The target is a Vgr related protein from Phenylobacterium sp.

Its sequence: MNPLALRWLTAAEQALVRQVFGAGIRPERVRILAQPVFPRPFTPGSAGIVYPVAQSLTDFSQGRLSDQATFIHEMTHVWQAQRGVILPLAKLRAGDSEAAYRYDLDRQAFPEMNIEQQASLVEHHFVLQRQDELLTGRKPPFASQRYEALRSWWFTP

Our starting minibinder: DDDDDDEIDDKLFEAVIEMLRKKYKSNGGKYPYISHEEFVKLQKELVELWPKLDDEYYRRRRRRRQ

Backbone model:
């Protein structure tokens, strides 16, 4: 995208997001801002996602798995905001270190995780599901029973 | 109401766009990324903005309900 370009999510992006979150998210009012000021994606609230120009695409659903994974990570923040999380405050509390993104499924339930741990888990779940579909041609269930059991925390039928 | 929360988030996103646009112009339209410290400062500014937007929203909501 061009610097300071603004767009709505595409229909294909909305469909991808609905596969992950089901009825738990309203993606139709989300925008993408491409900008040359901040070098990482971030999501200030439910209204849109800020991307570096270099990482921006006209349709993330048509990107590489890594592009889709980052997009799902940021859309998890949109989902959190739609559930009442004040993302700038929660981000300051979580920090930006590697440790802020690391979760432990043996010690934490999903609601006990910070916003970045939650977004990382949803992203990892998405990646594992897509890799299983690409390798086997199957959609569900994928091989990791631990990750599959957690989907109910963010997916609403 | 989900629509009311969307309005606050819309205004917050507009504030982010304006902050980034000003920073881009002040750099002469060049690409010096802001530092981590400047990003933290941006987050603090958004947090300070949130109570003002929320207070304006509740005042309008009470007027519409009455």
């Amino acid at each position: 995208m061009n610097p300071l370009a603004l767009r709505w999510l595409t229909a294909a992006e909305q469909a991808l997001v609905r596969q992950v979150f089901g009825a738990g998210i309203r993606p139709e009012r989300v925008r993408i801002l491409a900008q040359p000021v901040f070098p990482r994606p971030f999501t200030p609230g439910s209204a849109g996602i800020v991307y570096p120009v270099a990482q921006s695409l006209t349709d993330f659903s048509q990107g590489r798995l890594s592009d889709q994974a980052t997009f799902i990570h940021e859309m998890t923040h949109v989902w959190q905001a739609q559930r009442g999380v004040i993302l700038p405050l929660a981000k300051l509390r979580a920090g930006d270190s590697e440790a802020a993104y690391r979760y432990d499924l043996d010690r934490q339930a999903f609601p006990e995780m910070n916003i970045e741990q939650q977004a990382s888990l949803v992203e990892h779940h998405f990646v594992l599901q897509r890799q299983d579909e690409l390798l086997t041609g199957r959609k569900p269930p994928f091989a990791s029973q631990r990750y599959e059991a957690l989907r109910s925390w963010w997916f609403t039928p | 109401d989900d629509d009311d929360d969307d309005e606050i988030d819309d205004k917050l996103f507009e504030a982010v766009i304006e902050m980034l646009r000003k920073k881009y112009k002040s750099n002469g339209g060049k690409y010096p990324y802001i530092s981590h410290e400047e990003f933290v400062k941006l987050q603090k500014e958004l947090v300070e903005l949130w109570p003002k937007l929320d207070d304006e929203y509740y005042r309008r909501r009470r007027r519409r309900r009455q």

Every structure and binding outcome here comes from computation, not from experiment.

We begin with L46I and W50A, in the binder's second helix. The predicted consequence: preserved binding. Position 46 shifts from the target's Pro88 to its Phe42, while position 50 leaves the target's Ile86 for Pro88. One nonpolar contact seems to stand in for another, and the starting design remains the parent, our best so far.

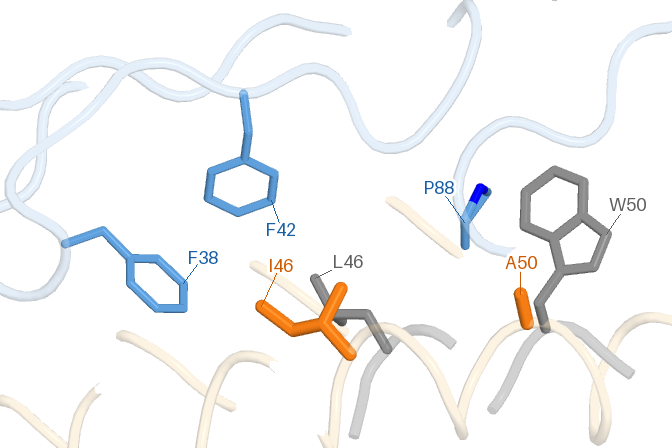
L46I and W50A near target Phe38, Phe42 and Pro88, with the old binder laid onto the new pose, old side chains gray, new ones orange and target residues blue. Each close-up shows one of several predicted models, with close polar atoms joined by dashes; the text follows the consensus of the predictions, so the two can differ.

The D6T variant, in the first helix, is predicted to leave this binder just as able to bind. Asp6 forms salt bridges with the target's Arg26 and Arg29, whereas threonine makes no lasting contact. Such charge pairs may be worth little when water competes for them.

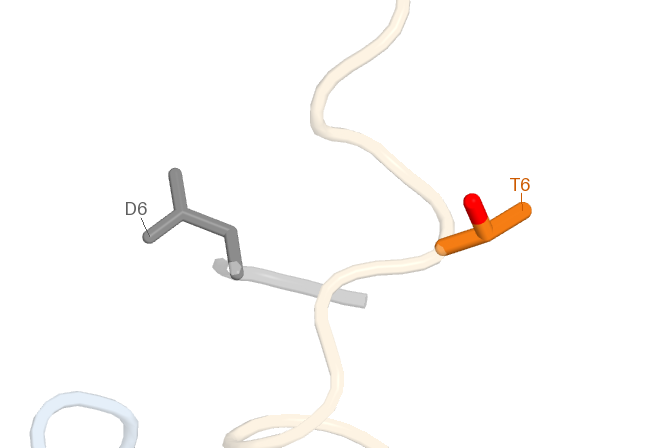
D6T, with the old binder laid onto the new pose and no target residue close enough to draw.

The D6N variant looks, in the model, like neither a better nor a worse binder than the parent. Asparagine still rests against the target's Arg29 but has no charge to pair with it. Again the salt bridges seem dispensable, and we keep the parent.

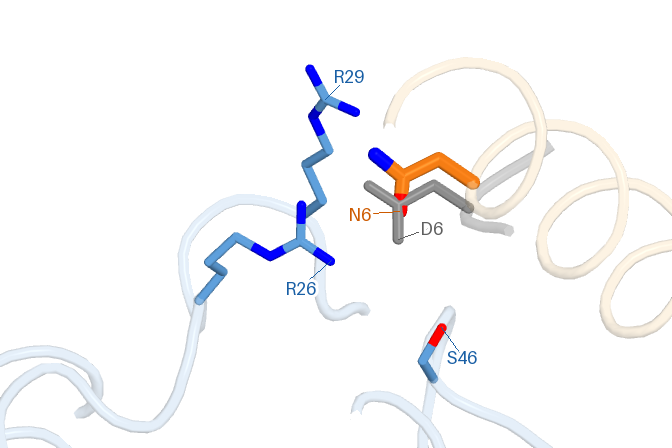
D6N with target Arg26, Arg29 and Ser46.

With D2R in the first helix and P32K in the loop, the binder is predicted to outbind the parent. Asp2 has no regular partner, but Arg2 lies against the target's Arg26, despite their like charges. Lys32, much like the proline, only grazes the target. Elsewhere, binder Tyr24, Tyr31 and Gln43 pick up target Pro3, Val53 and Phe42, respectively. The contacts don't say which replacement helps; both go forward.

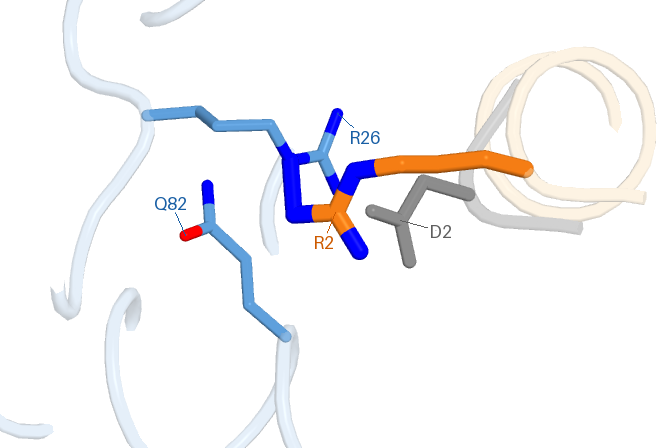
D2R with target Arg26 and Gln82.

Next come F13S and Q43F, one in each helix. The predicted consequence: greatly weakened binding. In the parent, Phe13 nestles among the target's Leu6, Arg31, Pro44, Ala47 and Gly48, and Gln43 meets its Phe42, Lys91 and Leu92. The variant cannot be placed reliably, so we have no new contacts to read. Serine could hardly fill the ring's space, though either replacement may be responsible.

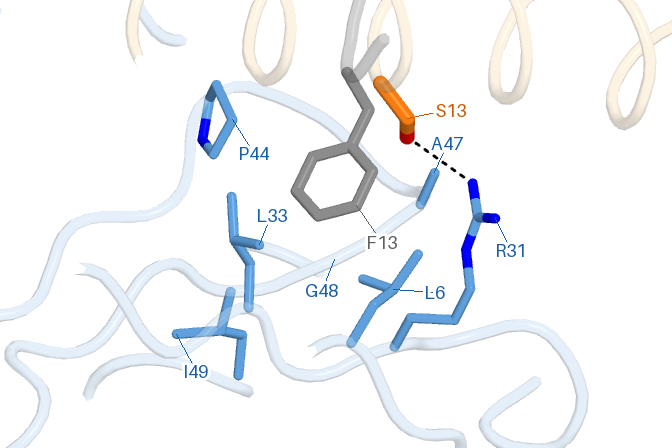
F13S with target residues including Leu6, Arg31, Ala47 and Gly48.

The K23R and K44E variant, again altering both helices, is expected to bind about as well as the parent. Position 23 stays against the target's Val37, and position 44 against its Leu92. Both partners are nonpolar, so they probably feel the side chains' carbon stems more than their charged tips.

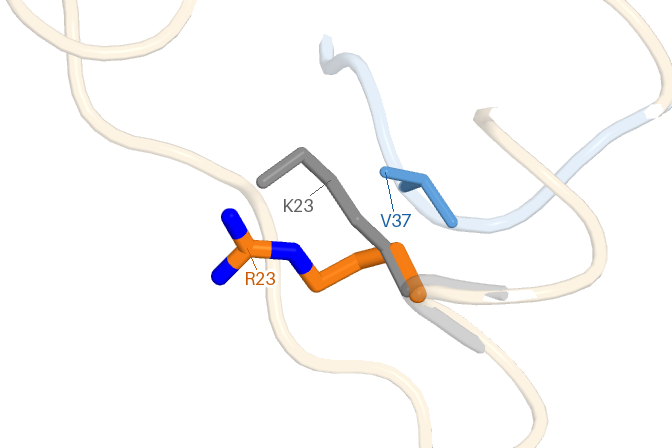
K23R beside target Val37.

Pairing K44E with V16I, in the first helix, gives a variant that looks no better or worse in the prediction. The larger Ile16 reaches the target's Phe42 as well as Pro44, while Glu44 loses the target's Leu92. Other contacts come and go, and the parent stays.

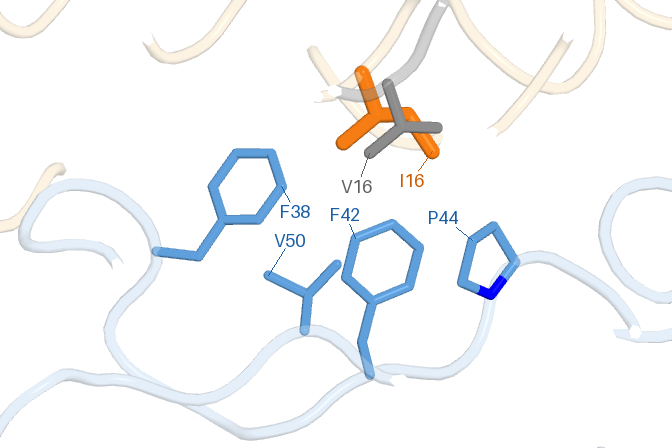
V16I with target Phe38, Phe42, Pro44 and Val50.

With F39M in the second helix, the binder is computed to outbind the parent. Phe39 touches the target's Phe38 and Phe42; methionine keeps Phe38 and trades Phe42 for Pro39 and Arg40. A flexible chain may follow this target loop better than a rigid ring does. Binder Leu12 also gains the target's Pro44 and Pro88. This replacement comes alone, so it earns the credit, and we carry it forward.

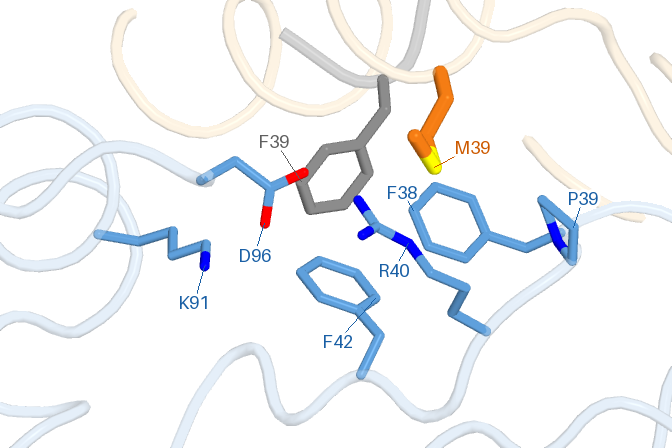
F39M with target residues including Phe38, Pro39, Arg40 and Phe42.

Now take V16I by itself. The modelled consequence: preserved binding. In this parent, Val16 already touches the target's Phe42 and Pro44, and isoleucine's extra carbon finds no new partner. Valine stays.

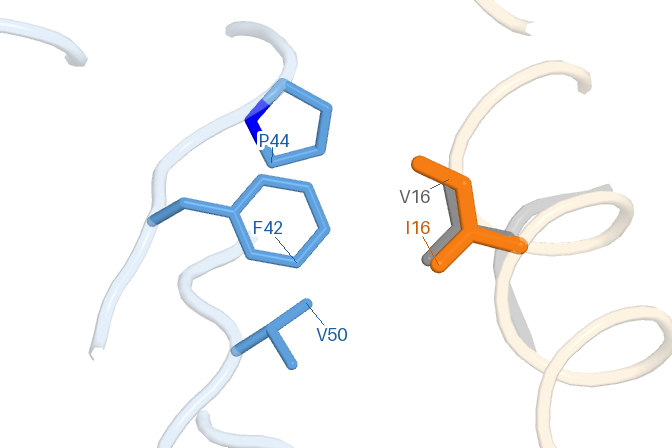
V16I with target Phe42, Pro44 and Val50.

The D6L and F13V variant is predicted to leave this binder far less able to bind. Leu6 exchanges a salt bridge with the target's Arg26 for simple contact with its Arg29. Binder Val13 keeps the target's Ala47 but loses its Leu6, Arg31 and Gly48. Since position 6 tolerated earlier replacements, the missing ring is the likelier cause.

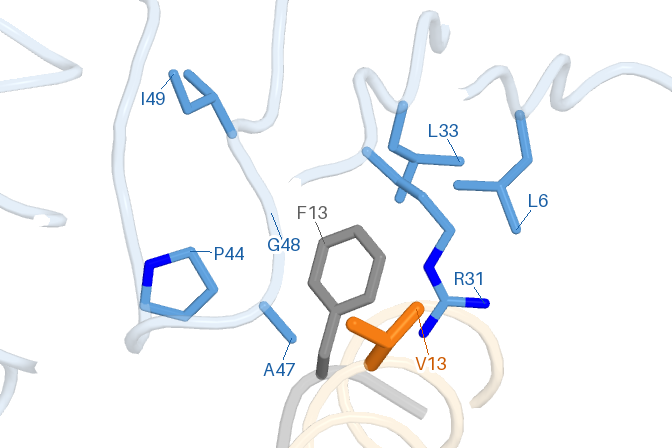
F13V with target residues including Leu6, Arg31, Ala47 and Gly48.

The Y33F variant, in the loop, looks like the parent's equal in predicted binding. Either ring lies along the target's Pro36, Val37, Phe38 and Pro39 and reaches its Pro52. The hydroxyl apparently adds little, and the parent is unchanged.

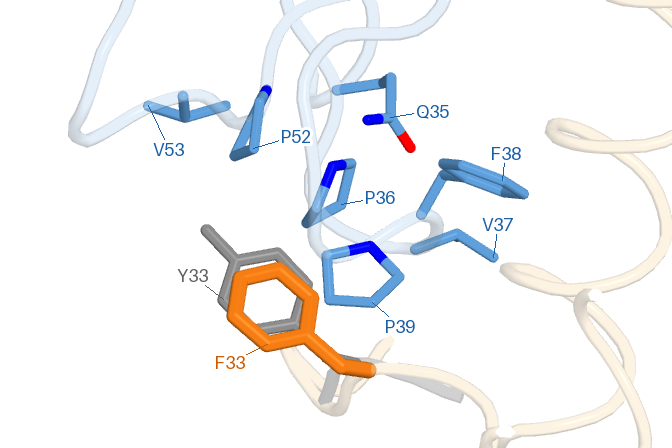
Y33F with target residues including Pro36 through Pro39 and Pro52.

With L20Q in the first helix, the binder is expected to underperform the parent by a wide margin. Leucine sits against the target's Gln35 and Val37; glutamine keeps both and even adds Phe38. Why the loss, then? Plausibly, a polar amide gives up water to enter this largely nonpolar patch and gets no hydrogen bond in return. Binder Asp10 also loses its salt bridge to target Arg29.

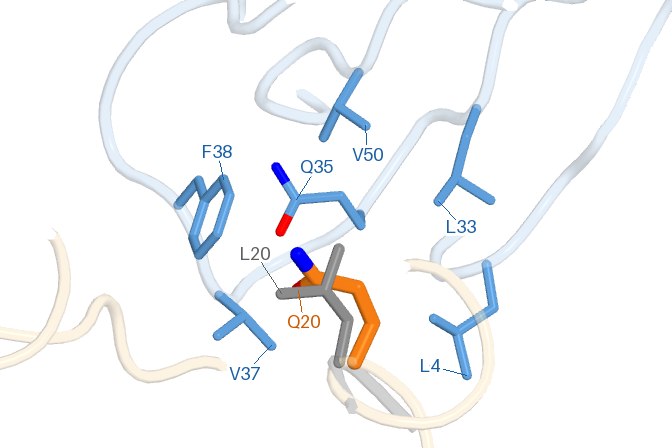
L20Q with target residues including Gln35, Val37 and Phe38.

We turn to L42W, in the second helix. The predicted consequence: preserved binding. Leucine only brushes the target's Phe38, while tryptophan settles against both Val37 and Phe38. But binder Ile17 and Gln43 lose target Leu33 and Phe38, respectively, which may cancel the gain. We keep leucine.

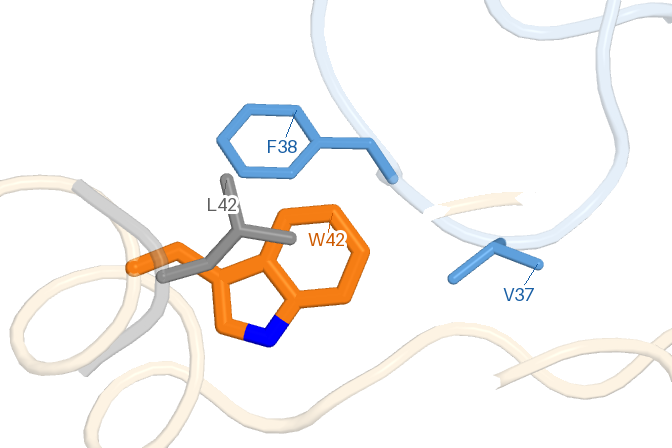
L42W with target Val37 and Phe38.

The F13I and L46M variant is computed to leave the binder much less able to bind. Ile13 scarcely reaches the target's Leu6, Arg31 and Ala47, and Met46 keeps the target's Phe42 but loses Pro88. Binder Asp9 also gives up a hydrogen bond to the backbone of target Ser46. Every variant lacking Phe13 has carried a second replacement, but together they suggest that this site needs the ring's size and shape, beyond mere hydrophobicity.

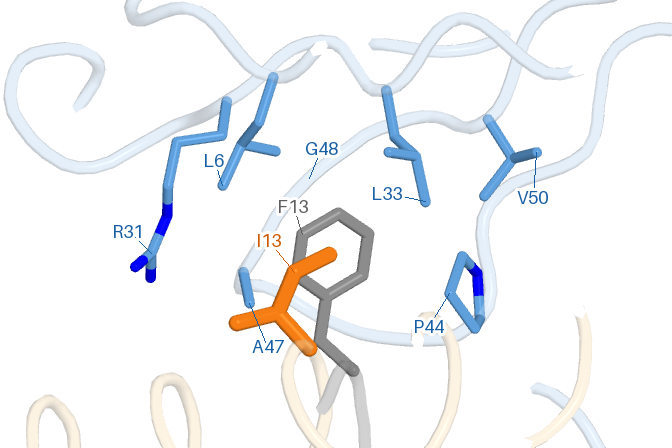
F13I with target residues including Leu6, Arg31, Ala47 and Gly48.

The Y24M and V47I variant, with one replacement per helix, looks in the model like a worse binder than the parent. Met24 retains tyrosine's contacts with target Pro3 and Pro36 and adds Leu4. Ile47 holds the target's Pro88 and Leu92 but loses Leu89. These modest shifts don't clearly explain the decline or single out either replacement.

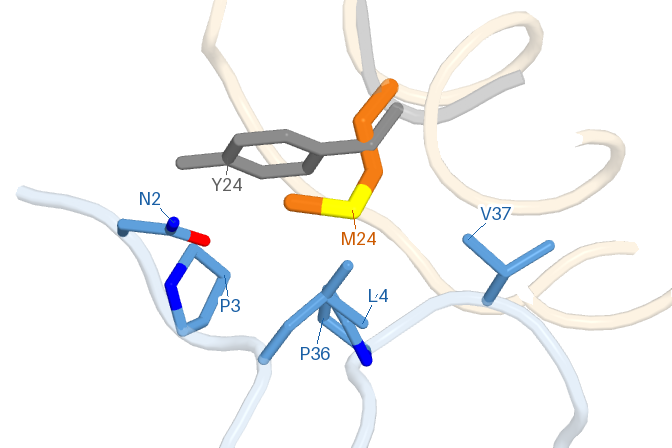
Y24M with target residues including Pro3, Leu4 and Pro36.

With D5R and Y24F in the first helix, the binder is predicted to outbind the parent. Where Asp5 has no stable contact, Arg5 hydrogen bonds to the backbone of the target's Gly84 and Val85, a job suited to its length and its donor groups. Phe24 keeps the target's Pro3 and Pro36 and adds Val37, all nonpolar. Either could help, and both enter the new parent.

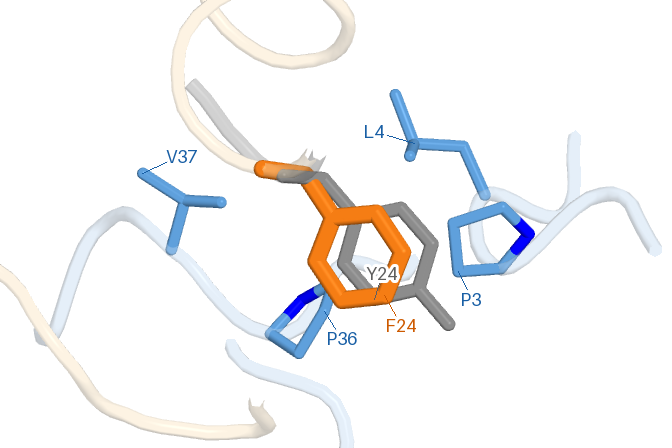
Y24F with target Pro3, Leu4, Pro36 and Val37.

Now consider L20T with Y33N. The predicted consequence: weakened binding. Thr20 keeps the target's Gln35 and Val37 and adds Leu4 and Phe38, but brings a hydroxyl into that greasy patch. Asn33 retains only the target's Pro39 from tyrosine's broad footprint. From this variant alone, either could be the cause.

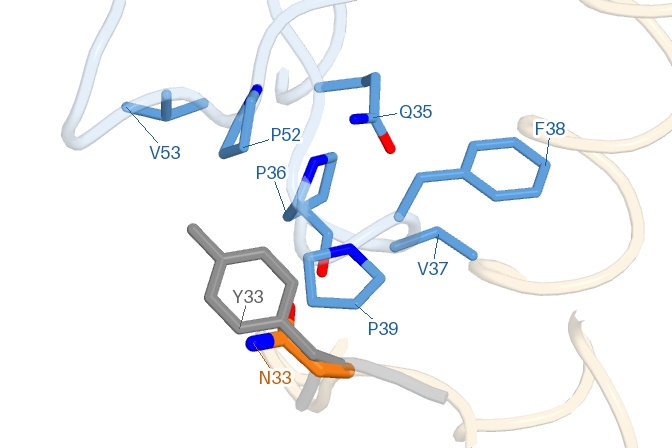
Y33N with target residues including Pro36 through Pro39 and Pro52.

The F24L and Y31F variant looks neither better nor worse than the parent in predicted binding. Leu24 still meets the target's Pro3, Pro36 and Val37, and Phe31, in the binder's loop, still meets both prolines. Position 24 thus seems able to manage without a ring. We keep the parent.

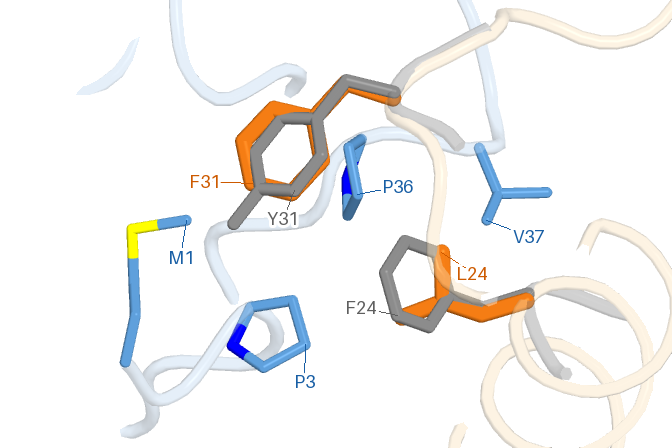
F24L and Y31F with target Met1, Pro3, Pro36 and Val37.

With Y33N and I34L in the loop, the binder is expected to match the parent. Asn33 again touches only the target's Pro39. Leu34, like isoleucine, leans on the target's Val37 and Phe38 and keeps a backbone-to-backbone hydrogen bond with Val37. Unless Leu34 is compensating, the ring at 33 is dispensable, which points to L20T in the earlier loss.

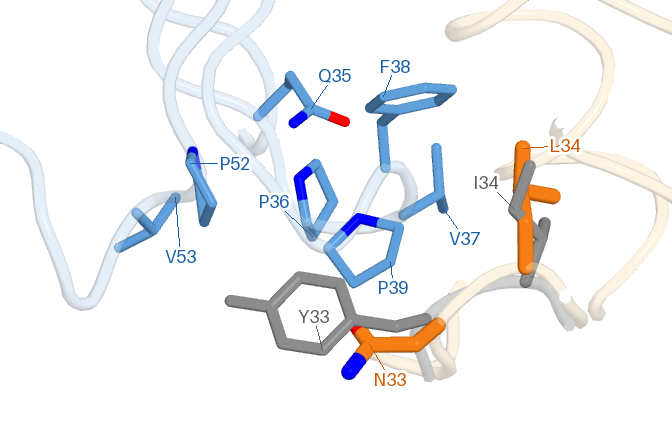
Y33N and I34L with target residues including Val37, Phe38 and Pro39.

The best design overall therefore carries D2R, D5R, Y24F, P32K and F39M. It is predicted to bind far better than the start, with a confidently modelled interface.

Its sequence: DRDDRDEIDDKLFEAVIEMLRKKFKSNGGKYKYISHEEMVKLQKELVELWPKLDDEYYRRRRRRRQ

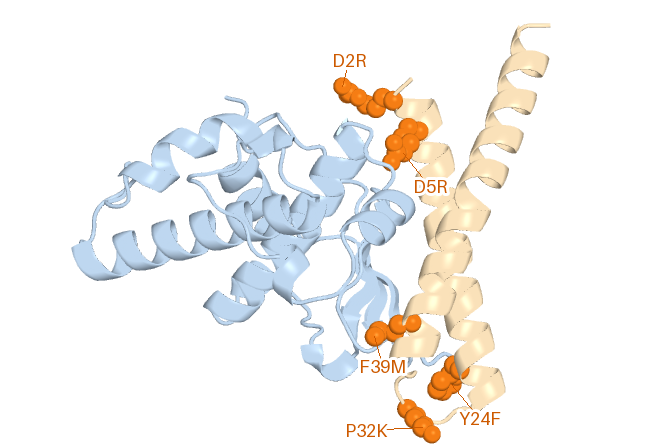
The whole final complex, with the target pale blue, the binder pale orange and side chains that differ from the start as orange spheres.

So what does this target want? Above all, the predictions favor two hydrophobic anchors on the binder's first helix: phenylalanine at 13, against the target's Leu6, Arg31, Leu33, Ala47 and Gly48, and leucine at 20, against its Gln35 and Val37. They favor flexible methionine at 39, along the target's Phe38 to Arg40. Arginine at 5, reaching the target's backbone, is favored together with phenylalanine at 24, and arginine at 2 together with lysine at 32, though neither pair has been separated.

The predictions leave latitude at binder positions 6, 23, 33 and 44, and accept similar nonpolar side chains at 16, 31 and 34. Extra bulk at 42 brings no computed gain. What they suggest avoiding is a smaller side chain at 13 or a polar one at 20, even one that touches more of the target.